# A helical minibinder against a DUF4325 protein

The target is a DUF4325 domain-containing protein from Sulfurimonadaceae, or possibly one domain of it.

Target sequence: MVINIKKETGGFEFVGSRGAGETIRKLMKKELDKGNSVTLDFVGIEQVTQSFIDEFFGIFIRAFGIEYIRGKVRLVNETQGIKDTINFVIKYSKERSA

Its site combines a loop running from Gly10 to Ser17, a second loop from Glu46 to Thr49, and helical surfaces bearing Arg18, Gln50, Ser51 and residues from Asp84 to Arg96. The binder has 71 residues and meets this site with two helices.

Starting binder: SELEKLIKEMEELAEEMRKITEKVLEKVEKELEKRKREGRATEKEIERFEMMKRNHEEDMRDMREKIRRLQ

Backbone model:
């Protein structure tokens, strides 16, 4: 399933709330519970915060581990700023799961 | 000690979180100030930026409290 981040979070190019992250988390969980893979499409998103990314991506890493997420979740069209924020959340999630 | 190493690692993560998020907030703030000068900023965009700041402040507070509890 492809989740269009901008469409699902209200059409703004800057996304930074945990409420917006919760919206994405619920959509992802519904598909993952079916055994489906998920593609997160960042088209039209310029910046995100770690709060937004953590609420769906970090939480799943801490719950299921990075290798499960790598096999089920694909990211496309992220800007470099989004990549940097995602990489921080991955690092943060690995150190907090210890 | 292992506890001292953990505290140092958590302090480094907190500083990294602050830097990466405040860099994003600066970029968004600059864009919104530009939109305001051009008469294009909407009330909803301003409110969303304020929520981004609030979520950041909450996350920093939570991280600092976790570090304090380790000490």
């Amino acid at each position: 399933m492809v989740i269009n981040i901008k469409k699902e979070t209200g059409g703004f190019e800057f996304v930074g709330s945990r409420g917006a992250g919760e919206t994405i988390r619920k959509l992802m969980k519904k598909e993952l519970d079916k055994g489906n893979s998920v593609t997160l499409d960042f088209v039209g998103i310029e910046q995100v915060t770690q709060s937004f990314i953590d609420e769906f991506f970090g939480i799943f890493i801490r719950a299921f581990g990075i290798e499960y997420i790598r096999g089920k979740v694909r990211l496309v069209n992220e800007t470099q700023g989004i990549k940097d924020t995602i990489n921080f959340v991955i690092k943060y999630s690995k150190e907090r799961s210890a | 000690s292992e506890l001292e190493k953990l505290i140092k690692e958590m302090e480094e993560l907190a500083e990294e979180m602050r830097k990466i998020t405040e860099k994003v907030l600066e970029k968004v703030e600059k864009e919104l100030e530009k939109r305001k000068r051009e008469g294009r900023a909407t009330e909803k965009e301003i409110e969303r930026f304020e929520m981004m700041k609030r979520n950041h402040e909450e996350d920093m507070r939570d991280m600092r409290e976790k570090i304090r509890r380790l000490q």

All structures and binding outcomes here come from computation, not from measurement. Each step makes one or two swaps in the incumbent, the best binder so far, and is judged against it.

## The loops, the polar patch and the aromatic surface

Q: Does Glu31Val/Asn55Tyr impair predicted binding?

A: Yes, binding is predicted to suffer. Glu31 on binder helix 1 lies against the target's Phe14, and Asn55 on helix 2 hydrogen-bonds to the backbone of the target's Arg18. The variant cannot be placed reliably. A bulky tyrosine may be unable to replace that close polar contact, but this step does not separate the swaps.

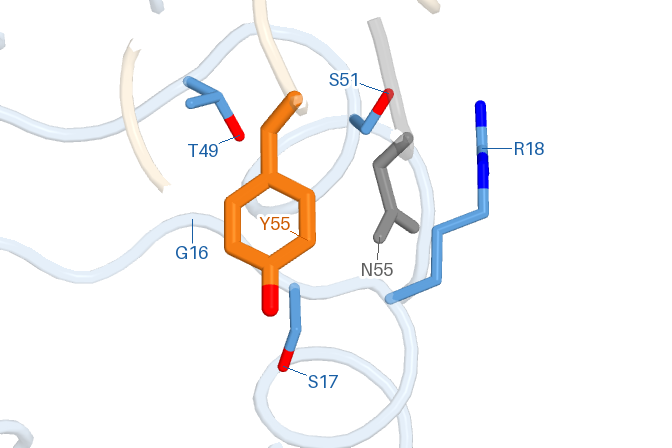
Asn55Tyr near the target's Gly16, Ser17, Arg18, Thr49 and Ser51, with the old side chain gray, the new one orange and target residues blue. Throughout, dashed lines are the polar contacts of just the one model drawn; the discussion ignores those that don't recur across predictions.

Q: With Leu13Ala/Lys27Ser, is the binder expected to hold the target more firmly?

A: No, far less firmly in the model. On binder helix 1, Leu13 rests against the target's Tyr92 and Glu95, and Lys27 against its Gln47. Both swaps shorten a contacting side chain, which probably removes useful surface, and no dependable binding arrangement emerges.

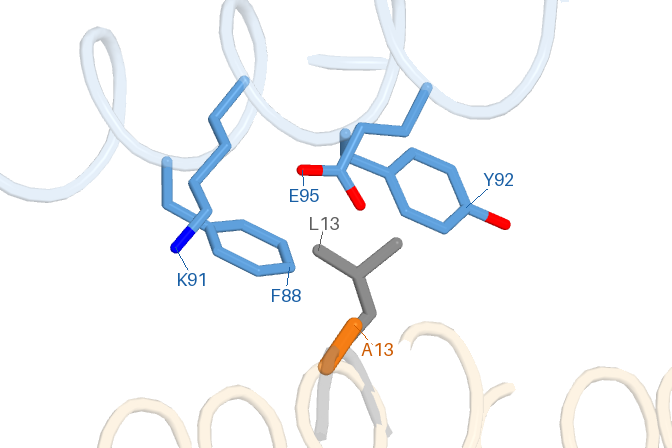
Leu13Ala, laid onto the incumbent's pose, beside the target's Phe88, Lys91, Tyr92 and Glu95.

Q: Judge the Asp59Leu variant: does computed binding drop?

A: Yes, it drops steeply. Asp59 on binder helix 2 forms a salt bridge with the target's Arg18 and hydrogen-bonds to its Gln50 and Ser51. Leucine probably crowds this polar patch with a greasy group, and the variant's placement becomes uncertain.

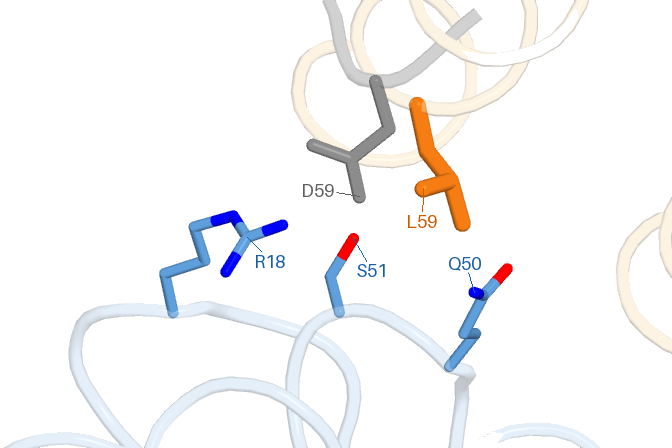
Asp59Leu among the target's Arg18, Gln50 and Ser51.

Q: Does Leu13Lys/Lys66Ile weaken modelled binding?

A: Yes, the predicted loss is large, and the complex is poorly defined. Isoleucine removes the positive charge that binder Lys66, on helix 2, holds near the target's Arg96, which ought to be a relief. However, Lys13 brings a charge to where leucine meets the target's Tyr92. That is the likelier problem, though neither swap is tested alone.

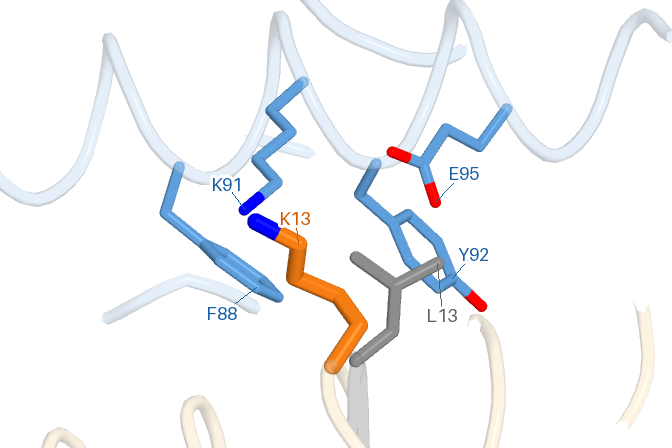
Leu13Lys, overlaid on the incumbent's pose, with the target's Phe88, Lys91, Tyr92 and Glu95.

Q: Would Glu9Asn/Asp59Gly give a firmer predicted hold?

A: No, a far looser one is predicted, with no trustworthy placement. Glu9 on binder helix 1 has no lasting contact to lose, so suspicion falls on Gly59. Glycine offers no side chain to the target's Arg18, Gln50 and Ser51, and also tends to destabilize helices.

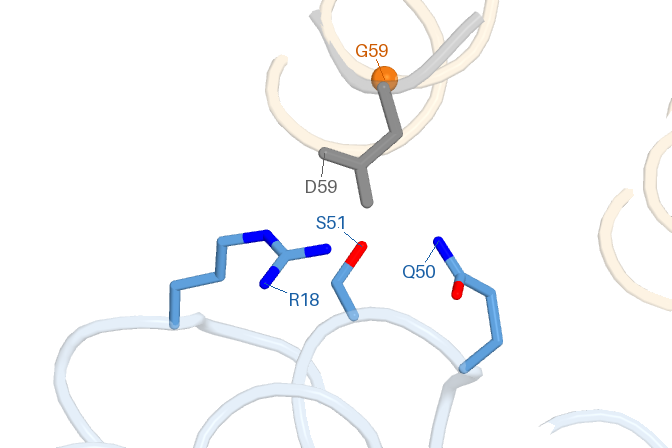
Asp59Gly, laid onto the incumbent's pose, facing the target's Arg18, Gln50 and Ser51.

Q: Judge Thr21Ser: does predicted binding fall?

A: Yes, it falls. Thr21 on binder helix 1 sits against the target's Thr49. Serine keeps the hydroxyl but lacks the methyl group, and the model no longer settles on a binding position. That small nonpolar group apparently matters to the fit.

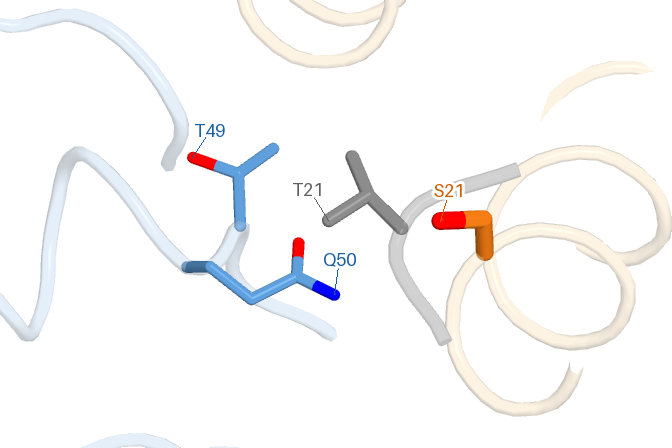
Thr21Ser next to the target's Thr49 and Gln50.

Q: Does Glu9Lys/Glu31Val impair computed binding?

A: No, it improves predicted binding, and this variant becomes the incumbent. On binder helix 1, Lys9 reaches the target's oppositely charged Glu95, while Val31 keeps the contact with the target's Phe14 using a nonpolar side chain. Binder Leu32 and Arg48 also gain contacts, with the target's Phe12 and Gly10 respectively.

Either swap could contribute. Since Val31 also appears in the first step, the loss there may reflect Tyr55.

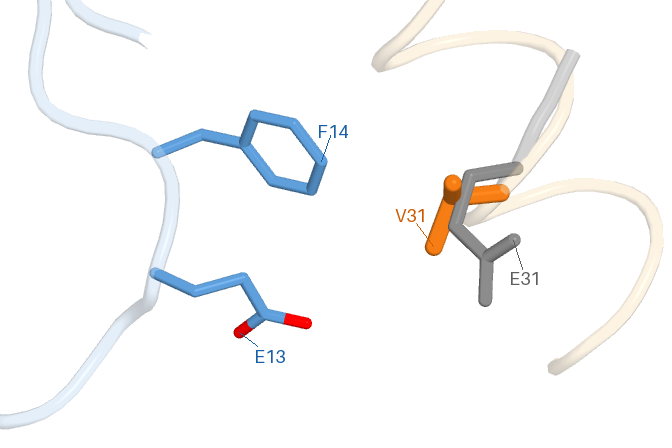
Glu31Val beside the target's Glu13 and Phe14.

## Along the two binder helices

Q: With Lys27Met/Arg35Lys, is the binder predicted to grip more firmly?

A: No, less firmly in the model. Binder Lys27 now forms a salt bridge with the target's Glu46. Methionine keeps the neighboring contact with the target's Gln47 but cannot pair with an acid. Further along helix 1, Lys35 preserves the bridge to the target's Glu13, though binder Leu32 loses the target's Phe12. The missing charge pair is a plausible cause.

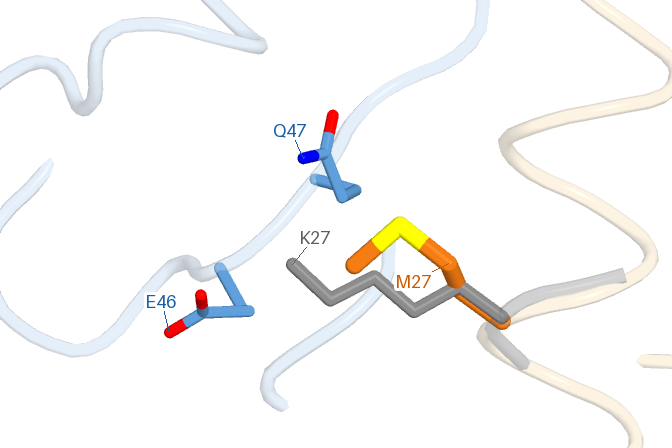
Lys27Met near the target's Glu46 and Gln47.

Q: Judge the Val28Phe/Met52Gln variant: does modelled binding drop?

A: Yes, sharply, and no reliable complex is found. Val28 on binder helix 1 nestles against the target's Phe12 and Phe14, while Met52 on helix 2 covers its Gly16. Phenylalanine may be too bulky for the first spot, or glutamine too polar for the second.

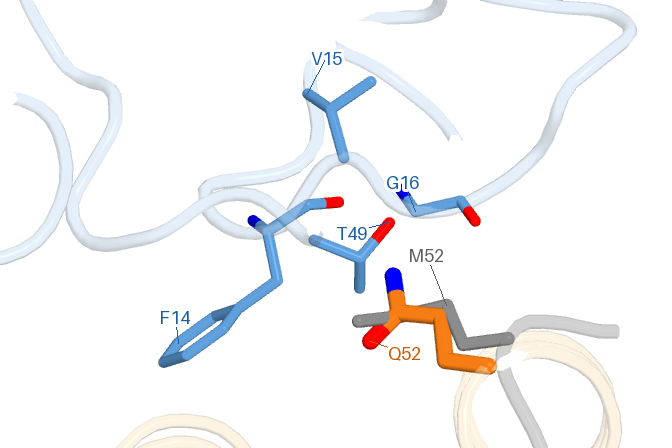
Met52Gln with the target's Phe14, Val15, Gly16 and Thr49.

Q: Does Ile20Met/Lys66Arg harm predicted binding?

A: No, binding is predicted to improve, and both swaps pass into the new incumbent. On binder helix 1, Ile20 meets the target's Asp84 and Thr85, whereas Met20 meets Thr85 and Phe88. Its longer, flexible chain may suit the aromatic ring. Binder Arg66 comes into contact with the target's Arg96 despite their like charges.

Binder Leu13 also gains the target's Phe88, and Met52 gains its Phe12 and Val15. Neither swap can be credited separately.

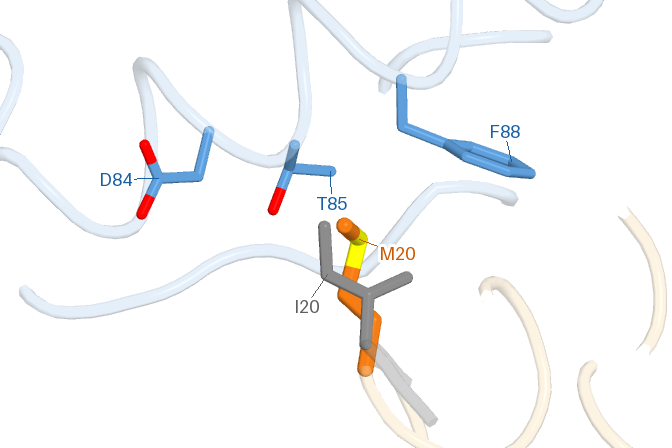
Ile20Met beside the target's Asp84, Thr85 and Phe88.

Q: Would Val24Pro make the modelled hold firmer?

A: No, it is predicted to be much weaker. Like valine, binder Pro24 touches the target's Gln47, but proline lacks the backbone NH that a helix needs and probably distorts helix 1. Binder Lys27 loses its bridge to the target's Glu46, and Met52 loses the target's Phe12. A new hydrogen bond from binder Arg48 to the target's Thr9 backbone does not compensate.

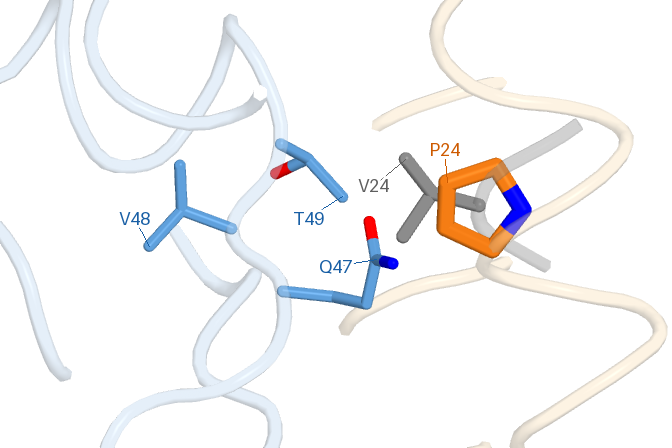
Val24Pro alongside the target's Gln47, Val48 and Thr49.

Q: Judge Met10Phe/Leu13Val: does computed binding decline?

A: Yes, it declines. Binder Leu13 spans the target's Phe88, Lys91, Tyr92 and Glu95, but the shorter valine reaches only Tyr92. Binder Met10 merely grazes the target, and Phe10 finds no stable contact. The bridge from binder Glu16 to the target's Lys91 disappears, as does binder Arg48's hold on the target's Gly10. Binder Asn55 and Arg66 gain hydrogen bonds, but the lost coverage seems to matter more.

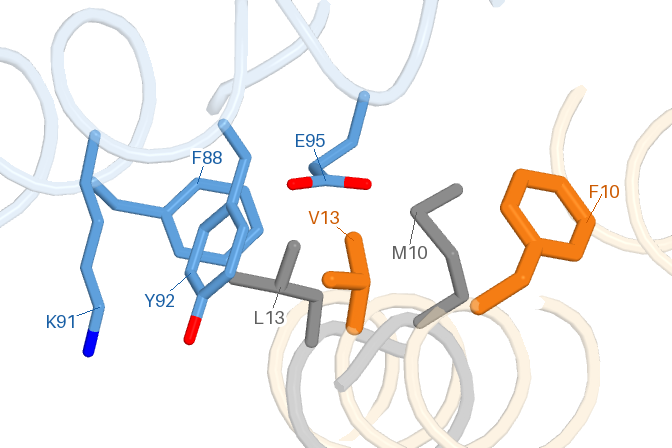
Leu13Val and Met10Phe facing the target's Phe88, Lys91, Tyr92 and Glu95.

## Around the target's Phe12 loop and Arg18

Q: Does Glu45Arg/Asp59Glu impair modelled binding?

A: Yes, predicted binding is severely impaired, and the binder's position is unresolved. Glu45 on binder helix 2 touches the target's Phe12 near its Glu13, so arginine looks reasonable on charge alone. Binder Glu59 keeps its negative charge but is longer than aspartate, and may overshoot the target's Arg18, Gln50 and Ser51. Either swap could be responsible.

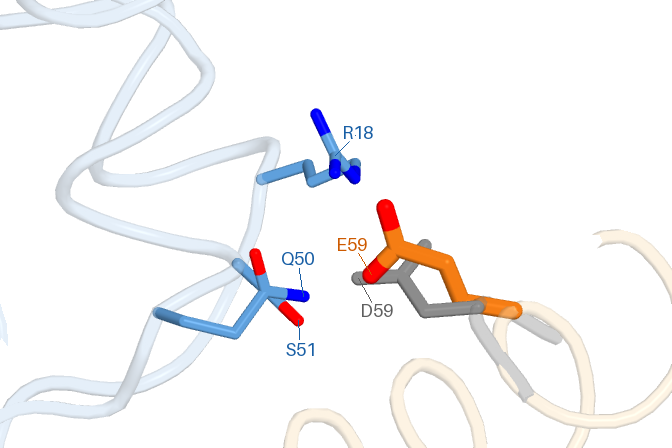
Asp59Glu, overlaid on the incumbent's pose, with the target's Arg18, Gln50 and Ser51.

Q: With Leu13Asp/Glu45Asp, is a firmer hold expected?

A: No, the modelled hold is far weaker. Binder Asp13 still touches the target's Tyr92 and gains a salt bridge with its Arg96, but it gives up the target's Phe88 and Lys91 and sits near the like-charged Glu95. Binder Asp45 loses the target's Phe12, and binder Met52 and Met63 also shed nonpolar contacts. The new bridge appears to be a poor trade for so much packing.

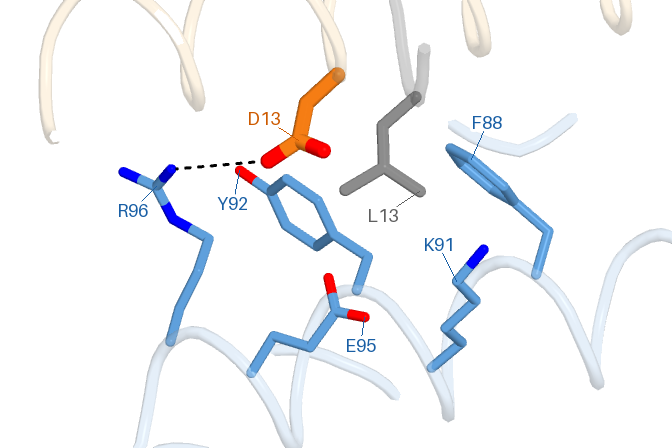
Leu13Asp among the target's Phe88, Lys91, Tyr92, Glu95 and Arg96.

Q: Judge the Asp59Ser variant: does predicted binding drop?

A: No, it holds about steady, and the incumbent stays. Binder Ser59 only brushes the target's Arg18 and Ser51, and Met52 and Arg66 lose some contacts. However, binder Asn55 gains hydrogen bonds to the target's Gly16 backbone and Ser51, which may compensate.

The salt bridge thus seems dispensable in this incumbent. Taken with the leucine, glycine and glutamate variants, the result suggests that position 59 suits a short polar side chain.

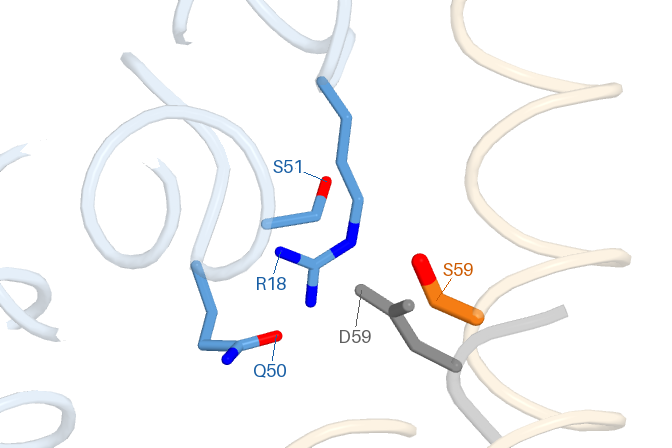
Asp59Ser near the target's Arg18, Gln50 and Ser51.

Q: Does Asn55Lys/Arg66Met weaken computed binding?

A: Yes, the predicted loss is large, with no credible placement. Binder Asn55 touches the target's Ser17 and hydrogen-bonds to its Arg18 backbone. Lysine is longer and brings a positive charge toward that arginine, which may be the trouble. Binder Met66 removes a like-charge pairing with the target's Arg96, but its own effect is unknown.

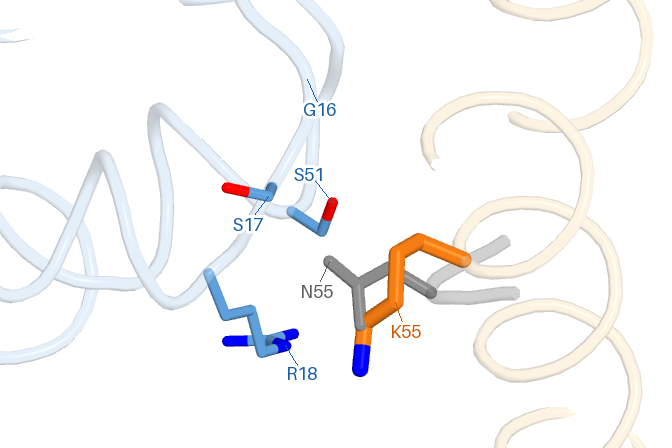
Asn55Lys with the target's Gly16, Ser17, Arg18 and Ser51.

Q: Would Arg48Glu give a firmer hold in the model?

A: Yes, a far firmer one is predicted, and this variant becomes the incumbent. Arg48 on binder helix 2 touches the target's Gly10 and Phe12 and hydrogen-bonds to the Gly10 backbone. Glutamate keeps Phe12 but turns to the target's Gly16 and Ser17, bonding to the backbone of both and to the serine side chain.

These residues lead into a target helix, where exposed backbone NH groups typically welcome a carboxylate. That probably explains the gain, which comes even though binder Met52 loses the target's Phe12, Phe14 and Val15.

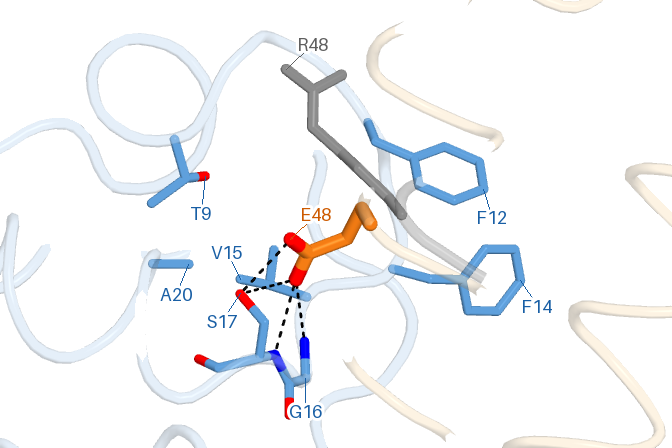
Arg48Glu beside the target's Thr9, Phe12, Phe14, Val15, Gly16, Ser17 and Ala20.

Q: Judge Glu48Pro: does modelled binding drop?

A: Yes, it drops. Binder Pro48 makes no persistent contact, so the hydrogen bonds to the target's Gly16 and Ser17 vanish, although binder Met52 regains the target's Val15. This supports a role for the carboxylate, though proline may also strain helix 2.

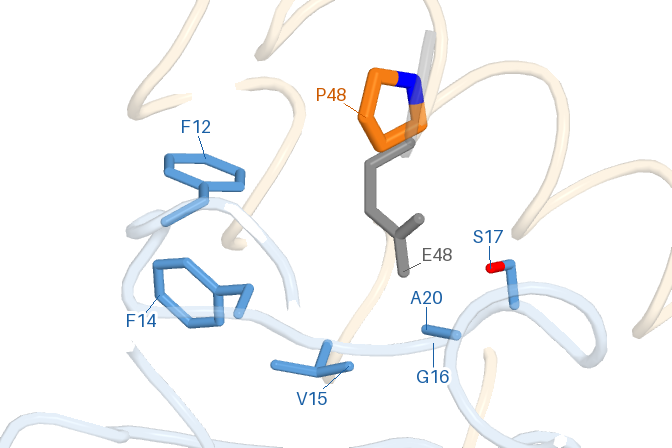
Glu48Pro near the target's Phe12, Phe14, Val15, Gly16, Ser17 and Ala20.

Q: Does Glu45Thr impair predicted binding?

A: No, predicted binding is left about intact, and the incumbent is kept. Binder Thr45 still touches the target's Phe12 and removes the like charge near its Glu13. Binder Arg35 gains contact with that phenylalanine as Glu48 loses it. The charge at position 45 appears to matter little here.

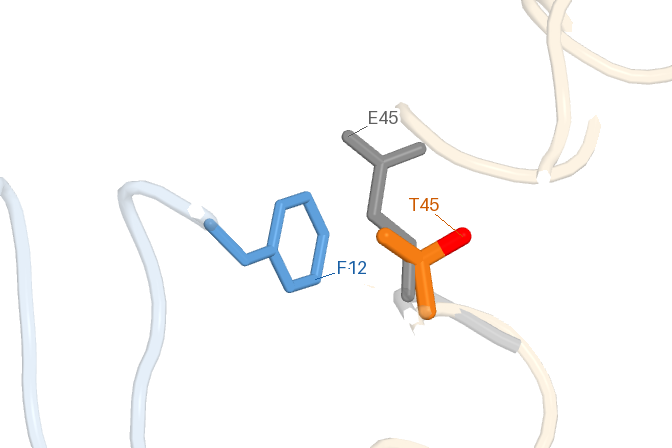
Glu45Thr against the target's Phe12.

## The whole interface

The best design carries Glu9Lys/Ile20Met/Glu31Val/Arg48Glu/Lys66Arg. It is predicted to bind far better than the starting binder, and its interface is modelled with confidence.

Final binder: SELEKLIKKMEELAEEMRKMTEKVLEKVEKVLEKRKREGRATEKEIEEFEMMKRNHEEDMRDMRERIRRLQ

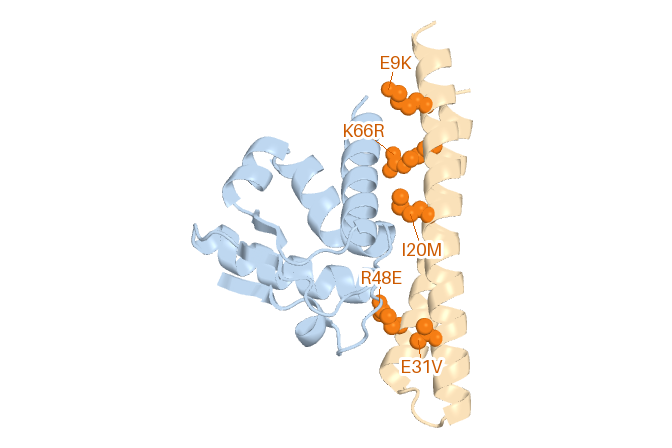
The final complex, with the target pale blue, the binder pale orange and the side chains that differ from the start as orange spheres.

The predictions favor a binder with glutamate at position 48, bonding to the target's Gly16 and Ser17; this is the clearest gain from a single swap. Nearby, they favor short polar side chains facing the target's Arg18: asparagine at binder position 55, and aspartate or serine at 59.

Over the target's Phe88 and Tyr92, the favored design uses sizeable nonpolar side chains, notably Leu13 and Met20. It sets compact valines at 28 and 31 against the target's Phe12 and Phe14 loop, Met52 over its Gly16, and Thr21 against its Thr49. Binder Lys9, Glu16, Lys27 and Arg35 pair with the target's Glu95, Lys91, Glu46 and Glu13, respectively. Many of these preferences rest on paired swaps or untested contacts, so they are less certain.

The predictions argue against proline at binder positions 24 and 48, serine at 21 and leucine at 59. More tentatively, they disfavor a smaller or charged residue at 13, a longer one at 55, and glycine or glutamate at 59.